# Editing an antibody against nitrogen regulatory protein P-II

A tyrosine stood out among the many charged side chains of a largely helical site on nitrogen regulatory protein P-II from Alphaproteobacteria. This site was the target of an antibody Fv, edited in successive trials that each began from the running best. All structures and binding effects described here were predicted by computation, not measured at the bench.

Target sequence: MQTHPKKRIEIVVEYPALRRLLDRLDRSQVTGYTVIPALAGRGHDGPWSSEGLAGDAGRMMMVICITDPARLDPVLEEVYAVVARHIGIVTISDVQVIRSDHF

Starting design: VH: QVQLQQSGGGLVQPGGSMKIFCAASGFTKMPRAMDWVRQSPEKGLEWVAEIYDEEFDYETYYAESVKGRFTITRDDSKSRMSLQMNSLRAEDTGIYYCSGQEGPTDYWGQGTTVTVSS VL: DIQLTQTPLSLPVSLGDQASISCRSSQSLAVYKDVNFLHWYLQKPGQSPKLLIYKATNRDSGVPDRFSGSGSGTDFTLKISSVEAEDLGVYFCSQDLAFLTFGGGTKLEIK

In silico complex, binder last:
Amino acid sequence: MQTHPKKRIEIVVEYPALRRLLDRLDRSQVTGYTVIPALAGRGHDGPWSSEGLAGDAGRMMMVICITDPARLDPVLEEVYAVVARHIGIVTISDVQVIRSDHF
Amino acid sequence: QVQLQQSGGGLVQPGGSMKIFCAASGFTKMPRAMDWVRQSPEKGLEWVAEIYDEEFDYETYYAESVKGRFTITRDDSKSRMSLQMNSLRAEDTGIYYCSGQEGPTDYWGQGTTVTVSS
Amino acid sequence: DIQLTQTPLSLPVSLGDQASISCRSSQSLAVYKDVNFLHWYLQKPGQSPKLLIYKATNRDSGVPDRFSGSGSGTDFTLKISSVEAEDLGVYFCSQDLAFLTFGGGTKLEIK
Repeated sequence: MQTHPKKRIEIVVEYPALRRLLDRLDRSQVTGYTVIPALAGRGHDGPWSSEGLAGDAGRMMMVICITDPARLDPVLEEVYAVVARHIGIVTISDVQVIRSDHF
Repeated sequence: QVQLQQSGGGLVQPGGSMKIFCAASGFTKMPRAMDWVRQSPEKGLEWVAEIYDEEFDYETYYAESVKGRFTITRDDSKSRMSLQMNSLRAEDTGIYYCSGQEGPTDYWGQGTTVTVSS
Repeated sequence: DIQLTQTPLSLPVSLGDQASISCRSSQSLAVYKDVNFLHWYLQKPGQSPKLLIYKATNRDSGVPDRFSGSGSGTDFTLKISSVEAEDLGVYFCSQDLAFLTFGGGTKLEIK
């Protein structure tokens, strides 16, 4: 089984930004993404938690997207347009994926 | 073949009510967000309202000029969005467009004229 | 809210003329590198607006190369190198960096 080099984009962002973030990911034509609600964390401005909040207003959300290296910049253009105006962080890593249908 | 087909509209007196509709066809899935934008000679194109899909609990957003008077709803099982307009004023007169996104492309309906006049 | 100001409001031309339309934003529309979230639409009589230029400089599919967009930050320009009859109508800029807003429109019309 072969592995293939890809870029993994992880976006942790406050809930109010999520709808616009997903709209922009859809516009950038990524093949898919996963949204994961965060339970709690500690950031620059101290700890936060989703427990005890009405709805998701104070919750952080993680979005994971894997894309070809050549598509990284187009995707980051859309992602950063949202994240720059909200509380959040974007991390990028090199990964190997297992996909038999690619060869 | 992605299309947004609008219906409804017409003449209504000030203080009256009207409902306009937007039917979607050809989308691979219904848009995450759908919008109403209106056009008048005085203000040009003006965003009116937005509604999100079930993943966002059908959250709605309104321009300040229509908040409390207009209600946007959608029914994805029928591929339809609507705008209920109450307490209509002369400044609400215009051409109303629905819009929705498919991938990188924004699609617009053909427009529905709403005229608020005595 | 981000305000967009277009000039001129009306632009009379003869066919074959060059045309230039300006859009100024109340806030910078540049975020990542040189990408600007400013778009141009053409609305022909009796039709809905159709996308011409996205992200300031990129022509939408099927848009003739006589259309070009330029500018960055707060100042943007749409140019038509040689106006044809099918180019007549109202041109709008828009931004979607924040809540969607539009310029006031520029009517391109025959002298």

Numbering ran sequentially along each chain, not by an antibody convention. In the starting model, the light chain covered that tyrosine, target Tyr80, along with nearby Asp73, Glu77 and Glu78. The heavy chain lay mainly along the target helix carrying Arg19, Asp23 and Arg27.

## Trial 1: Light-chain Tyr32 to Arg and Leu97 to Trp

This pair was predicted to bind far more loosely than the running best. Light-chain Tyr32, in CDR-L1, had hydrogen-bonded to target Asp73 and rested against Leu76, Glu77 and Tyr80. Light-chain Leu97, in CDR-L3, had touched target Ala81 and Arg85. No reliable pose emerged, so lost aromatic packing and crowding by tryptophan were only possible causes. Neither edit was kept.

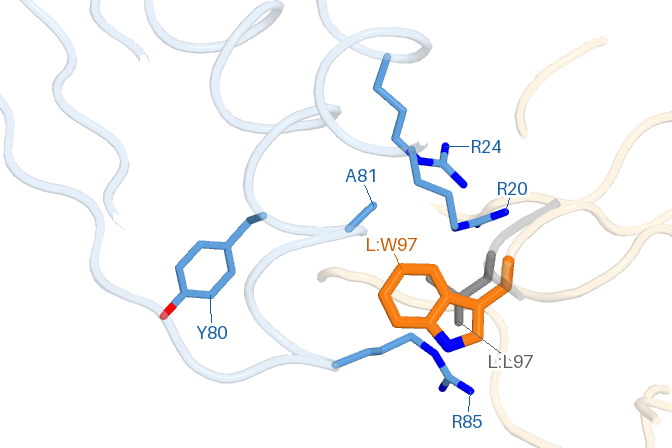
Light-chain Leu97 to Trp, overlaid on the earlier pose near target Ala81 and Arg85, with the old side chain gray, the new orange and target residues blue. These views use one predicted model apiece and draw its polar contacts as dashes; some don't hold up in repeat predictions, and the text doesn't count them.

## Trial 2: Heavy-chain Phe56 to Tyr and Asp106 to Ser; light-chain Asp96 to Glu

Against the running best, the predicted outcome was a loss, and the edits were dropped. Heavy-chain Phe56 had packed against target Leu18, Arg19 and Leu22, while heavy-chain Asp106 and light-chain Asp96 had formed salt bridges with target Arg27 and Arg24, respectively. Adding a hydroxyl beside leucines or disturbing charge pairs may have hurt, but the variant could not be placed confidently.

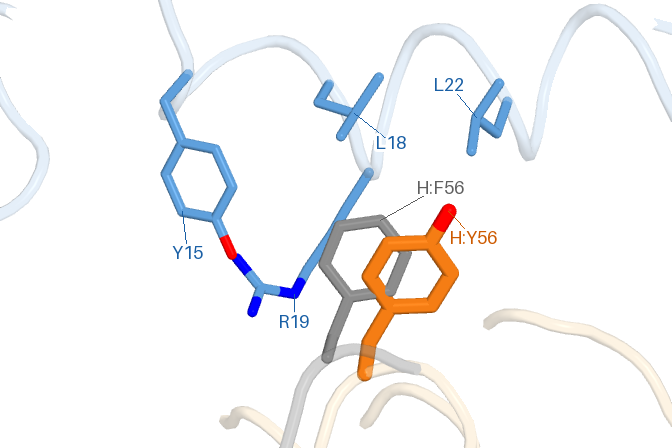
Heavy-chain Phe56 to Tyr beside target Leu18, Arg19 and Leu22.

## Trial 3: Light-chain Val31 to Lys and Tyr32 to Trp

This variant was modelled as a far worse binder than the running best and was discarded. Both original CDR-L1 side chains had leaned on target Tyr80. A long, charged lysine and a larger ring perhaps fitted that surface poorly, though no dependable pose showed it.

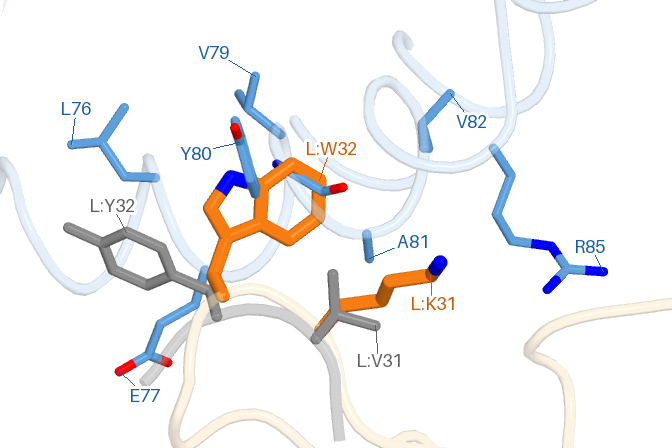
Light-chain Val31 to Lys and Tyr32 to Trp, overlaid on the earlier pose around target Tyr80.

## Trial 4: Light-chain Val31 to Thr and Val35 to His

Binding was computed to be far looser than for the running best, so both valines stayed. Light-chain Val31 had contacted target Tyr80, and light-chain Val35 had contacted target Glu77. Threonine resembles valine in shape but is polar, and histidine adds both polarity and bulk. With the new pose uncertain, a preference for nonpolar packing remained an inference.

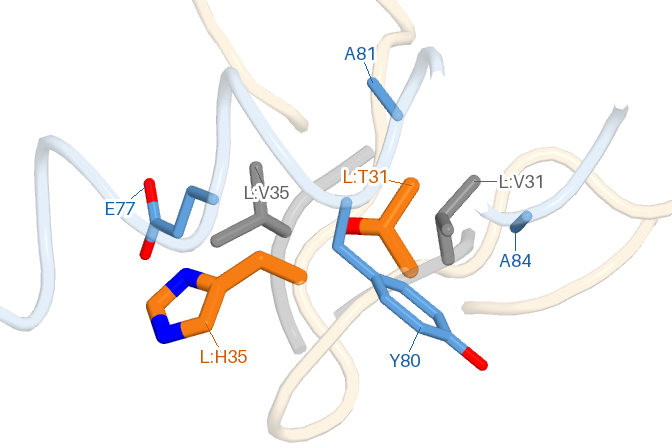
Light-chain Val31 to Thr and Val35 to His near target Glu77 and Tyr80.

## Trial 5: Light-chain Val35 to Leu and Leu97 to Arg

The predicted result was a large loss relative to the running best, and neither edit survived. Leucine lengthened the side chain that had met target Glu77, while arginine brought positive charge to a position beside target Arg85. Crowding and repulsion were plausible, but the new contacts were unresolved.

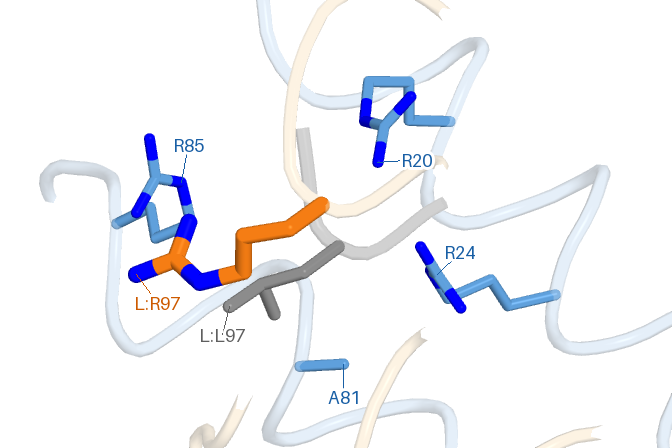
Light-chain Leu97 to Arg, overlaid on the earlier pose near target Ala81 and Arg85.

## Trial 6: Light-chain Tyr32 to Leu and Leu97 to Glu

This variant was expected to be a far worse binder than the running best and was set aside. Leucine lacked both the hydroxyl that had reached target Asp73 and the ring that had met target Tyr80. Glutamate could in principle have paired with target Arg85, but there was no trustworthy pose to support that.

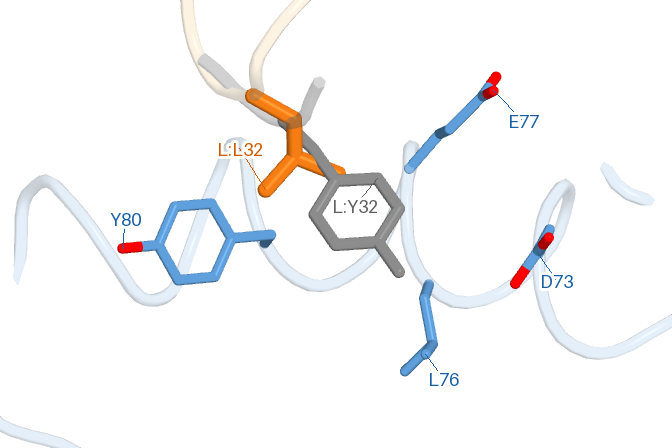
Light-chain Tyr32 to Leu beside target Asp73, Leu76, Glu77 and Tyr80.

## Trial 7: Heavy-chain Glu55 to Leu; light-chain Ala98 to Asp

These edits gave tighter predicted binding than the running best, and both were carried forward. Light-chain Ala98, in CDR-L3, had only grazed target Arg85, whereas aspartate packed against it and formed a salt bridge. Heavy-chain Glu55, in CDR-H2, had lacked a stable contact, and leucine just brushed target Leu22. Elsewhere, heavy-chain Arg32 lost its salt bridge to target Asp23. The new charge pair seemed the likeliest benefit, although neither edit was tested alone.

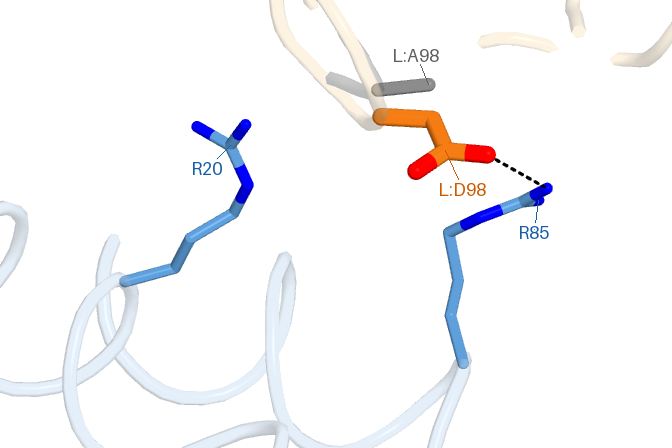
Light-chain Ala98 to Asp with target Arg20 and Arg85.

## Trial 8: Light-chain Phe37 to Asp and Asp96 to Glu

Compared with the running best, the computed outcome was a wash, and the edits were not adopted. Light-chain position 37 exchanged packing on target Arg24 and Ala81 for a salt bridge to Arg24. Light-chain Glu96 retained the backbone hydrogen bond with target Arg24 but moved its salt bridge to Arg27. Meanwhile, heavy-chain Pro104 and Asp106 lost their bonds to target Arg27, and light-chain Val31 left target Tyr80. Gains and losses apparently cancelled.

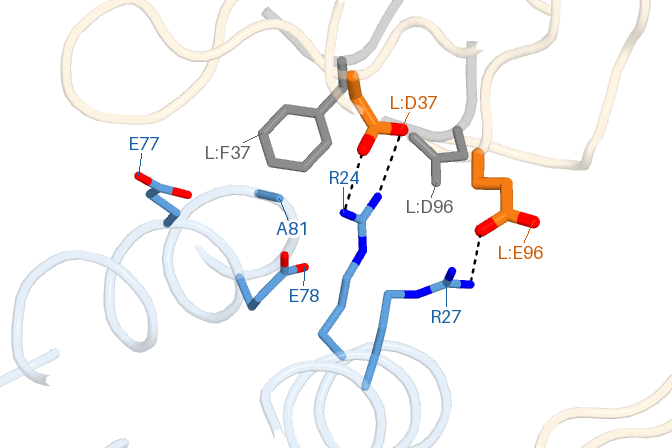
Light-chain Phe37 to Asp and Asp96 to Glu near target Arg24, Arg27 and Ala81.

## Trial 9: Heavy-chain Arg32 to His and Tyr52 to Trp; light-chain Lys55 to Asn

This variant was predicted to be a far worse binder than the running best and was rejected. Heavy-chain Arg32 had paired with target Asp26 and hydrogen-bonded to Tyr33, heavy-chain Tyr52 had bonded to target Asp23, and light-chain Lys55 had bridged target Glu77 and Glu78. Removing positive charges opposite acids probably hurt, though no clear pose was obtained.

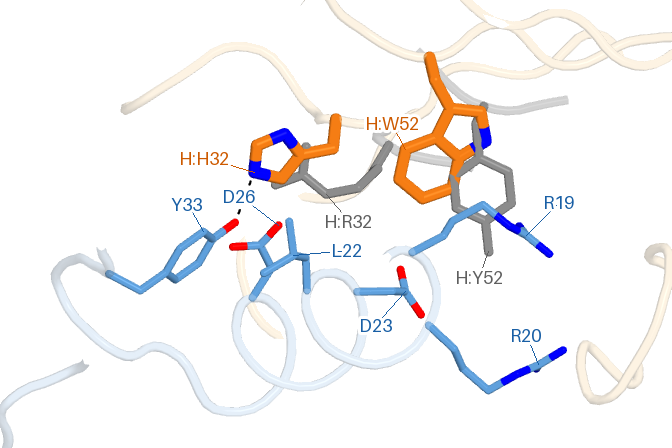
Heavy-chain Arg32 to His and Tyr52 to Trp near target Asp23, Asp26 and Tyr33.

## Trial 10: Heavy-chain Pro104 to Trp; light-chain Lys33 to Tyr and Val35 to Asp

Modelled binding was far looser than for the running best, which stood. Heavy-chain Pro104, in CDR-H3, had touched target Gln29 and shared a backbone hydrogen bond with Arg27. The light-chain edits removed the lysine paired with target Asp73 and put an acid where valine had met target Glu77. Charge mismatch was a reasonable guess in the absence of a settled pose.

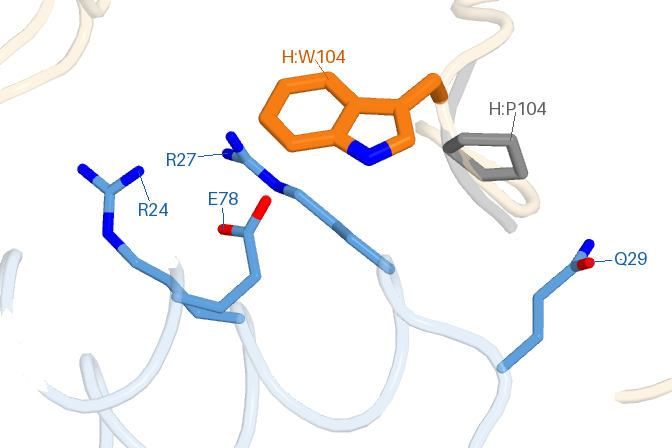
Heavy-chain Pro104 to Trp near target Arg27 and Gln29.

## Trial 11: Heavy-chain Ala33 to Asn and Glu50 to Trp; light-chain Tyr32 to His

The predicted outcome was a large loss against the running best, and nothing was retained. Heavy-chain Ala33 and Glu50 had only skimmed target Asp23 and Arg20, respectively, yet larger replacements may have lacked room. Histidine may also have fallen short of tyrosine's reach to target Asp73. The pose was too uncertain to distinguish these explanations.

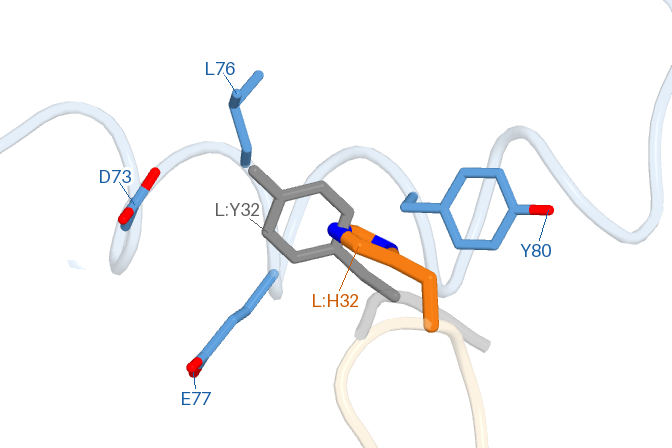
Light-chain Tyr32 to His beside target Asp73 and Tyr80.

## Trial 12: Light-chain Tyr32 to Asp and Phe37 to Trp

This variant was computed to be a worse binder than the running best and was dropped. Tryptophan kept the contacts with target Arg24 and Ala81 and added Glu77 and Glu78. Aspartate, however, held none of tyrosine's contacts, perhaps because target Asp73 and Glu77 repelled it. Light-chain Lys33 also lost target Asp73, and light-chain Leu97 lost target Ala81. Broader packing at one position evidently did not compensate.

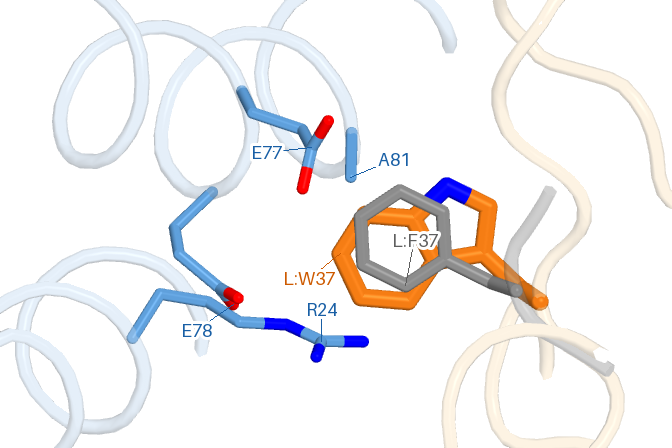
Light-chain Phe37 to Trp among target Arg24, Glu77, Glu78 and Ala81.

## Trial 13: Heavy-chain Tyr52 to Phe and Gln101 to His; light-chain Leu100 to Tyr

This combination was predicted to bind more tightly than the running best and replaced it. Heavy-chain Phe52, in CDR-H2, gave up tyrosine's contact with target Asp23 and packed against Arg20 as well as Arg19. Heavy-chain His101 stayed against target Arg27 without glutamine's hydrogen bond, while light-chain Tyr100 supplied one from a previously unengaged position.

Target Arg27 also switched its salt bridge from heavy-chain Asp106 to light-chain Asp96 and lost its bond with heavy-chain Pro104. Aromatic rings often pack well against arginine, which may explain the gain, but no single edit could be credited.

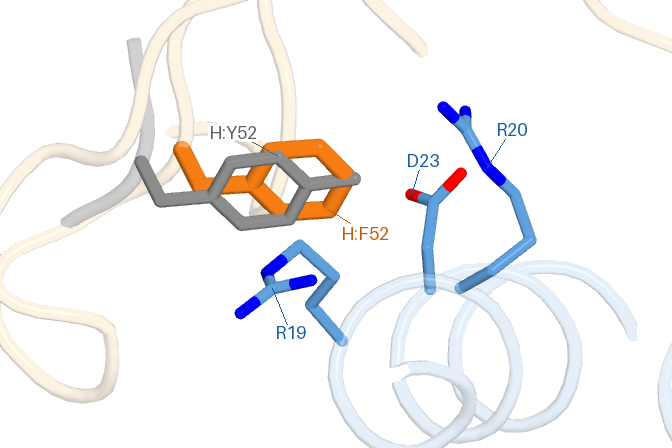
Heavy-chain Tyr52 to Phe beside target Arg19, Arg20 and Asp23.

## Trial 14: Light-chain Val31 to Ile and Leu97 to Ile

The modelled outcome was a wash relative to the running best, which was retained. Light-chain Ile31 still rested on target Tyr80, and light-chain Ile97 kept target Arg85 while losing Ala81. These positions seemed to tolerate modest changes of shape among branched, nonpolar side chains.

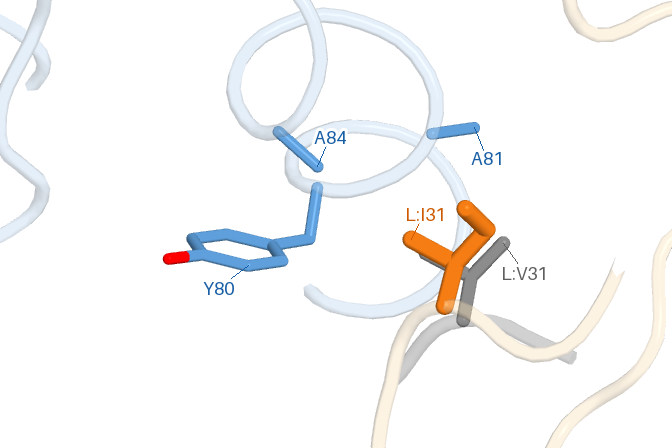
Light-chain Val31 to Ile near target Tyr80, Ala81 and Ala84.

## Trial 15: Heavy-chain Arg32 to Ser; light-chain Val35 to Ala and Phe99 to His

This variant was predicted to be a far worse binder than the running best and was discarded. In CDR-H1, serine hydrogen-bonded to target Asp23 and Asp26 but lacked arginine's salt bridge to Asp26 and its bond to target Tyr33. Light-chain Ala35 still met target Glu77, and light-chain His99 lost a faint contact with target Arg20. Light-chain Asp96 also parted from target Arg27. The new contacts were probably poor substitutes for the lost charge pairs.

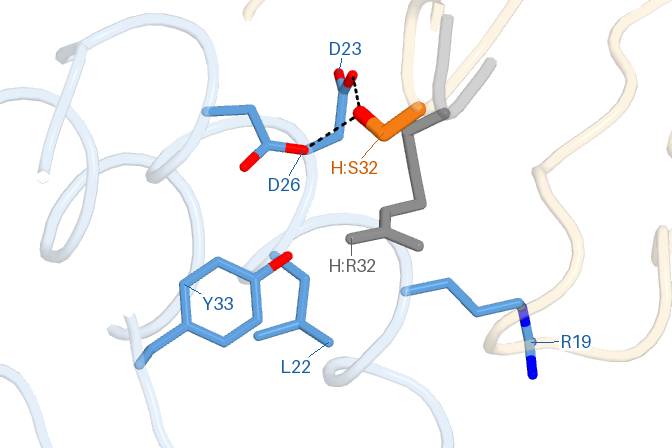
Heavy-chain Arg32 to Ser near target Asp23, Asp26 and Tyr33.

## Trial 16: Light-chain Lys33 to Met, Phe37 to Leu and Phe99 to Ile

Binding was expected to be looser than for the running best, so these edits were left behind. Uncharged methionine forfeited the salt bridge to target Asp73, a plausible cause. Leucine preserved contact with target Ala81, but isoleucine no longer reached target Arg20. Packing also disappeared between heavy-chain Glu59 and target Arg19, and between light-chain Val31 and target Tyr80.

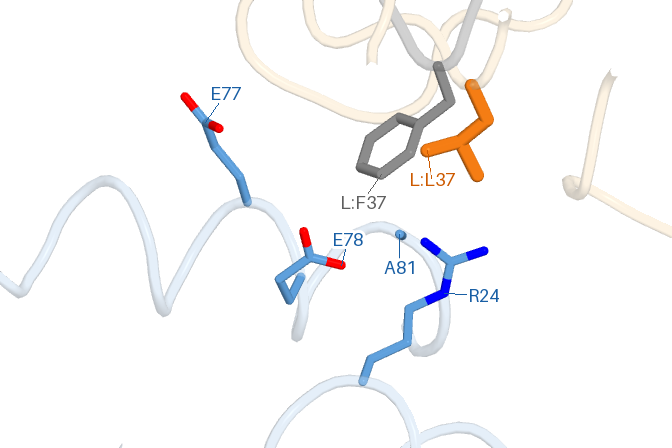
Light-chain Phe37 to Leu near target Arg24 and Ala81.

## Trial 17: Heavy-chain Phe52 to Tyr and His101 to Glu

Against the running best, the computed outcome was a large loss, and neither edit was kept. The restored tyrosine touched target Arg19 but lost Arg20 and did not recover its earlier bond to Asp23. Glutamate formed a salt bridge with target Arg27 while sitting close to target Asp23, so repulsion may have outweighed the attraction.

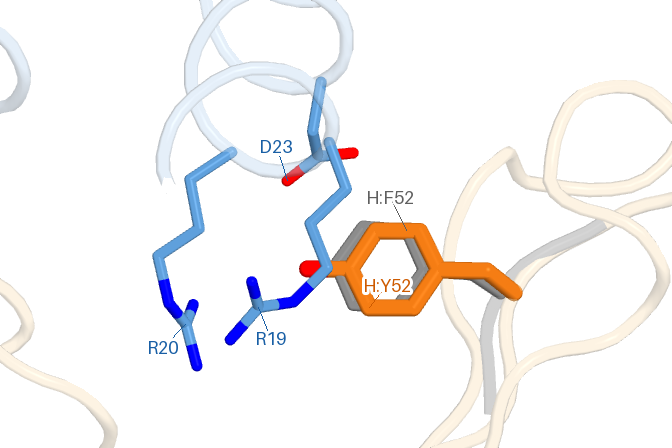
Heavy-chain Phe52 to Tyr beside target Arg19, Arg20 and Asp23.

## Trial 18: Heavy-chain Asp106 to Leu; light-chain Thr57 to Ser

This variant was predicted to be a better binder than the running best, and both edits were kept. Neither the CDR-H3 position nor the CDR-L2 position held a stable target contact before or after, since heavy-chain Asp106 had already lost target Arg27. The contacts did not explain the gain.

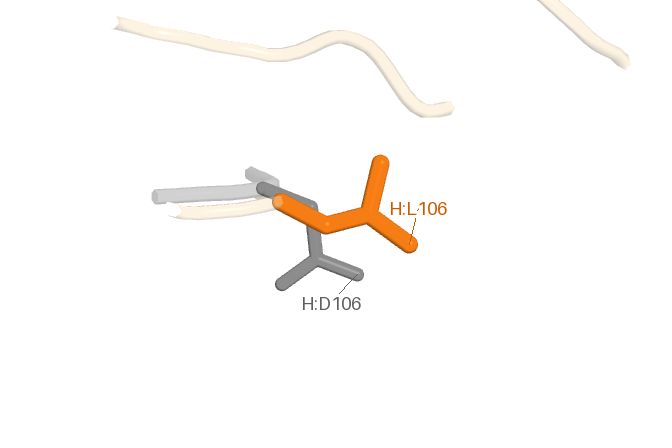
Heavy-chain Asp106 to Leu, with no target residue near enough to draw.

## The resulting design

The overall best came from trial 18 and was predicted to bind far better than the start. It carried heavy-chain Tyr52 to Phe, Glu55 to Leu, Gln101 to His and Asp106 to Leu, with light-chain Thr57 to Ser, Ala98 to Asp and Leu100 to Tyr.

Final design: VH: QVQLQQSGGGLVQPGGSMKIFCAASGFTKMPRAMDWVRQSPEKGLEWVAEIFDELFDYETYYAESVKGRFTITRDDSKSRMSLQMNSLRAEDTGIYYCSGHEGPTLYWGQGTTVTVSS VL: DIQLTQTPLSLPVSLGDQASISCRSSQSLAVYKDVNFLHWYLQKPGQSPKLLIYKASNRDSGVPDRFSGSGSGTDFTLKISSVEAEDLGVYFCSQDLDFYTFGGGTKLEIK

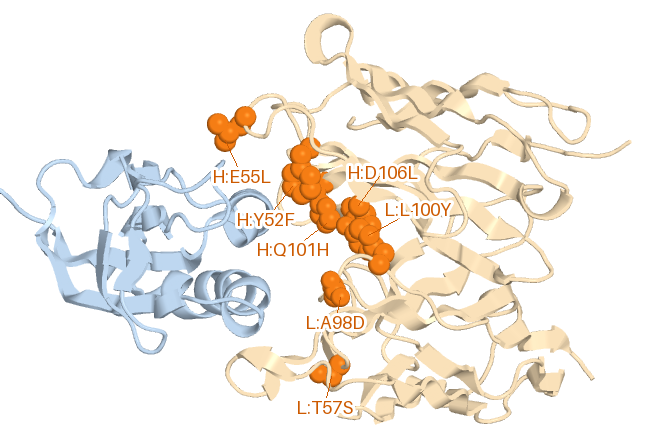
The final complex, with the target pale blue, the binder pale orange and side chains differing from the start as orange spheres.

## What this target wanted from a binder

Because edits always came in groups, preferences at single positions remained inferences. The predictions favored positive side chains opposite the target's acids: heavy-chain Arg32 at target Asp26, light-chain Lys33 at target Asp73, and light-chain Lys55 at target Glu77 and Glu78. Opposite the target's arginines, they favored acids at light-chain 96 and 98 and rings at heavy-chain 52, 56 and 101. Heavy-chain Glu50 and Glu59 also paired with target Arg20 and Arg19 in the final model. Along the target's Tyr80 helix, the predictions favored light-chain Tyr32, with valine at light-chain 35 and branched, nonpolar residues at 31 and 97.

The predictions disfavored every combination that replaced light-chain Tyr32 or Val35, removed those positive charges, or put an acid at heavy-chain 101 beside target Asp23.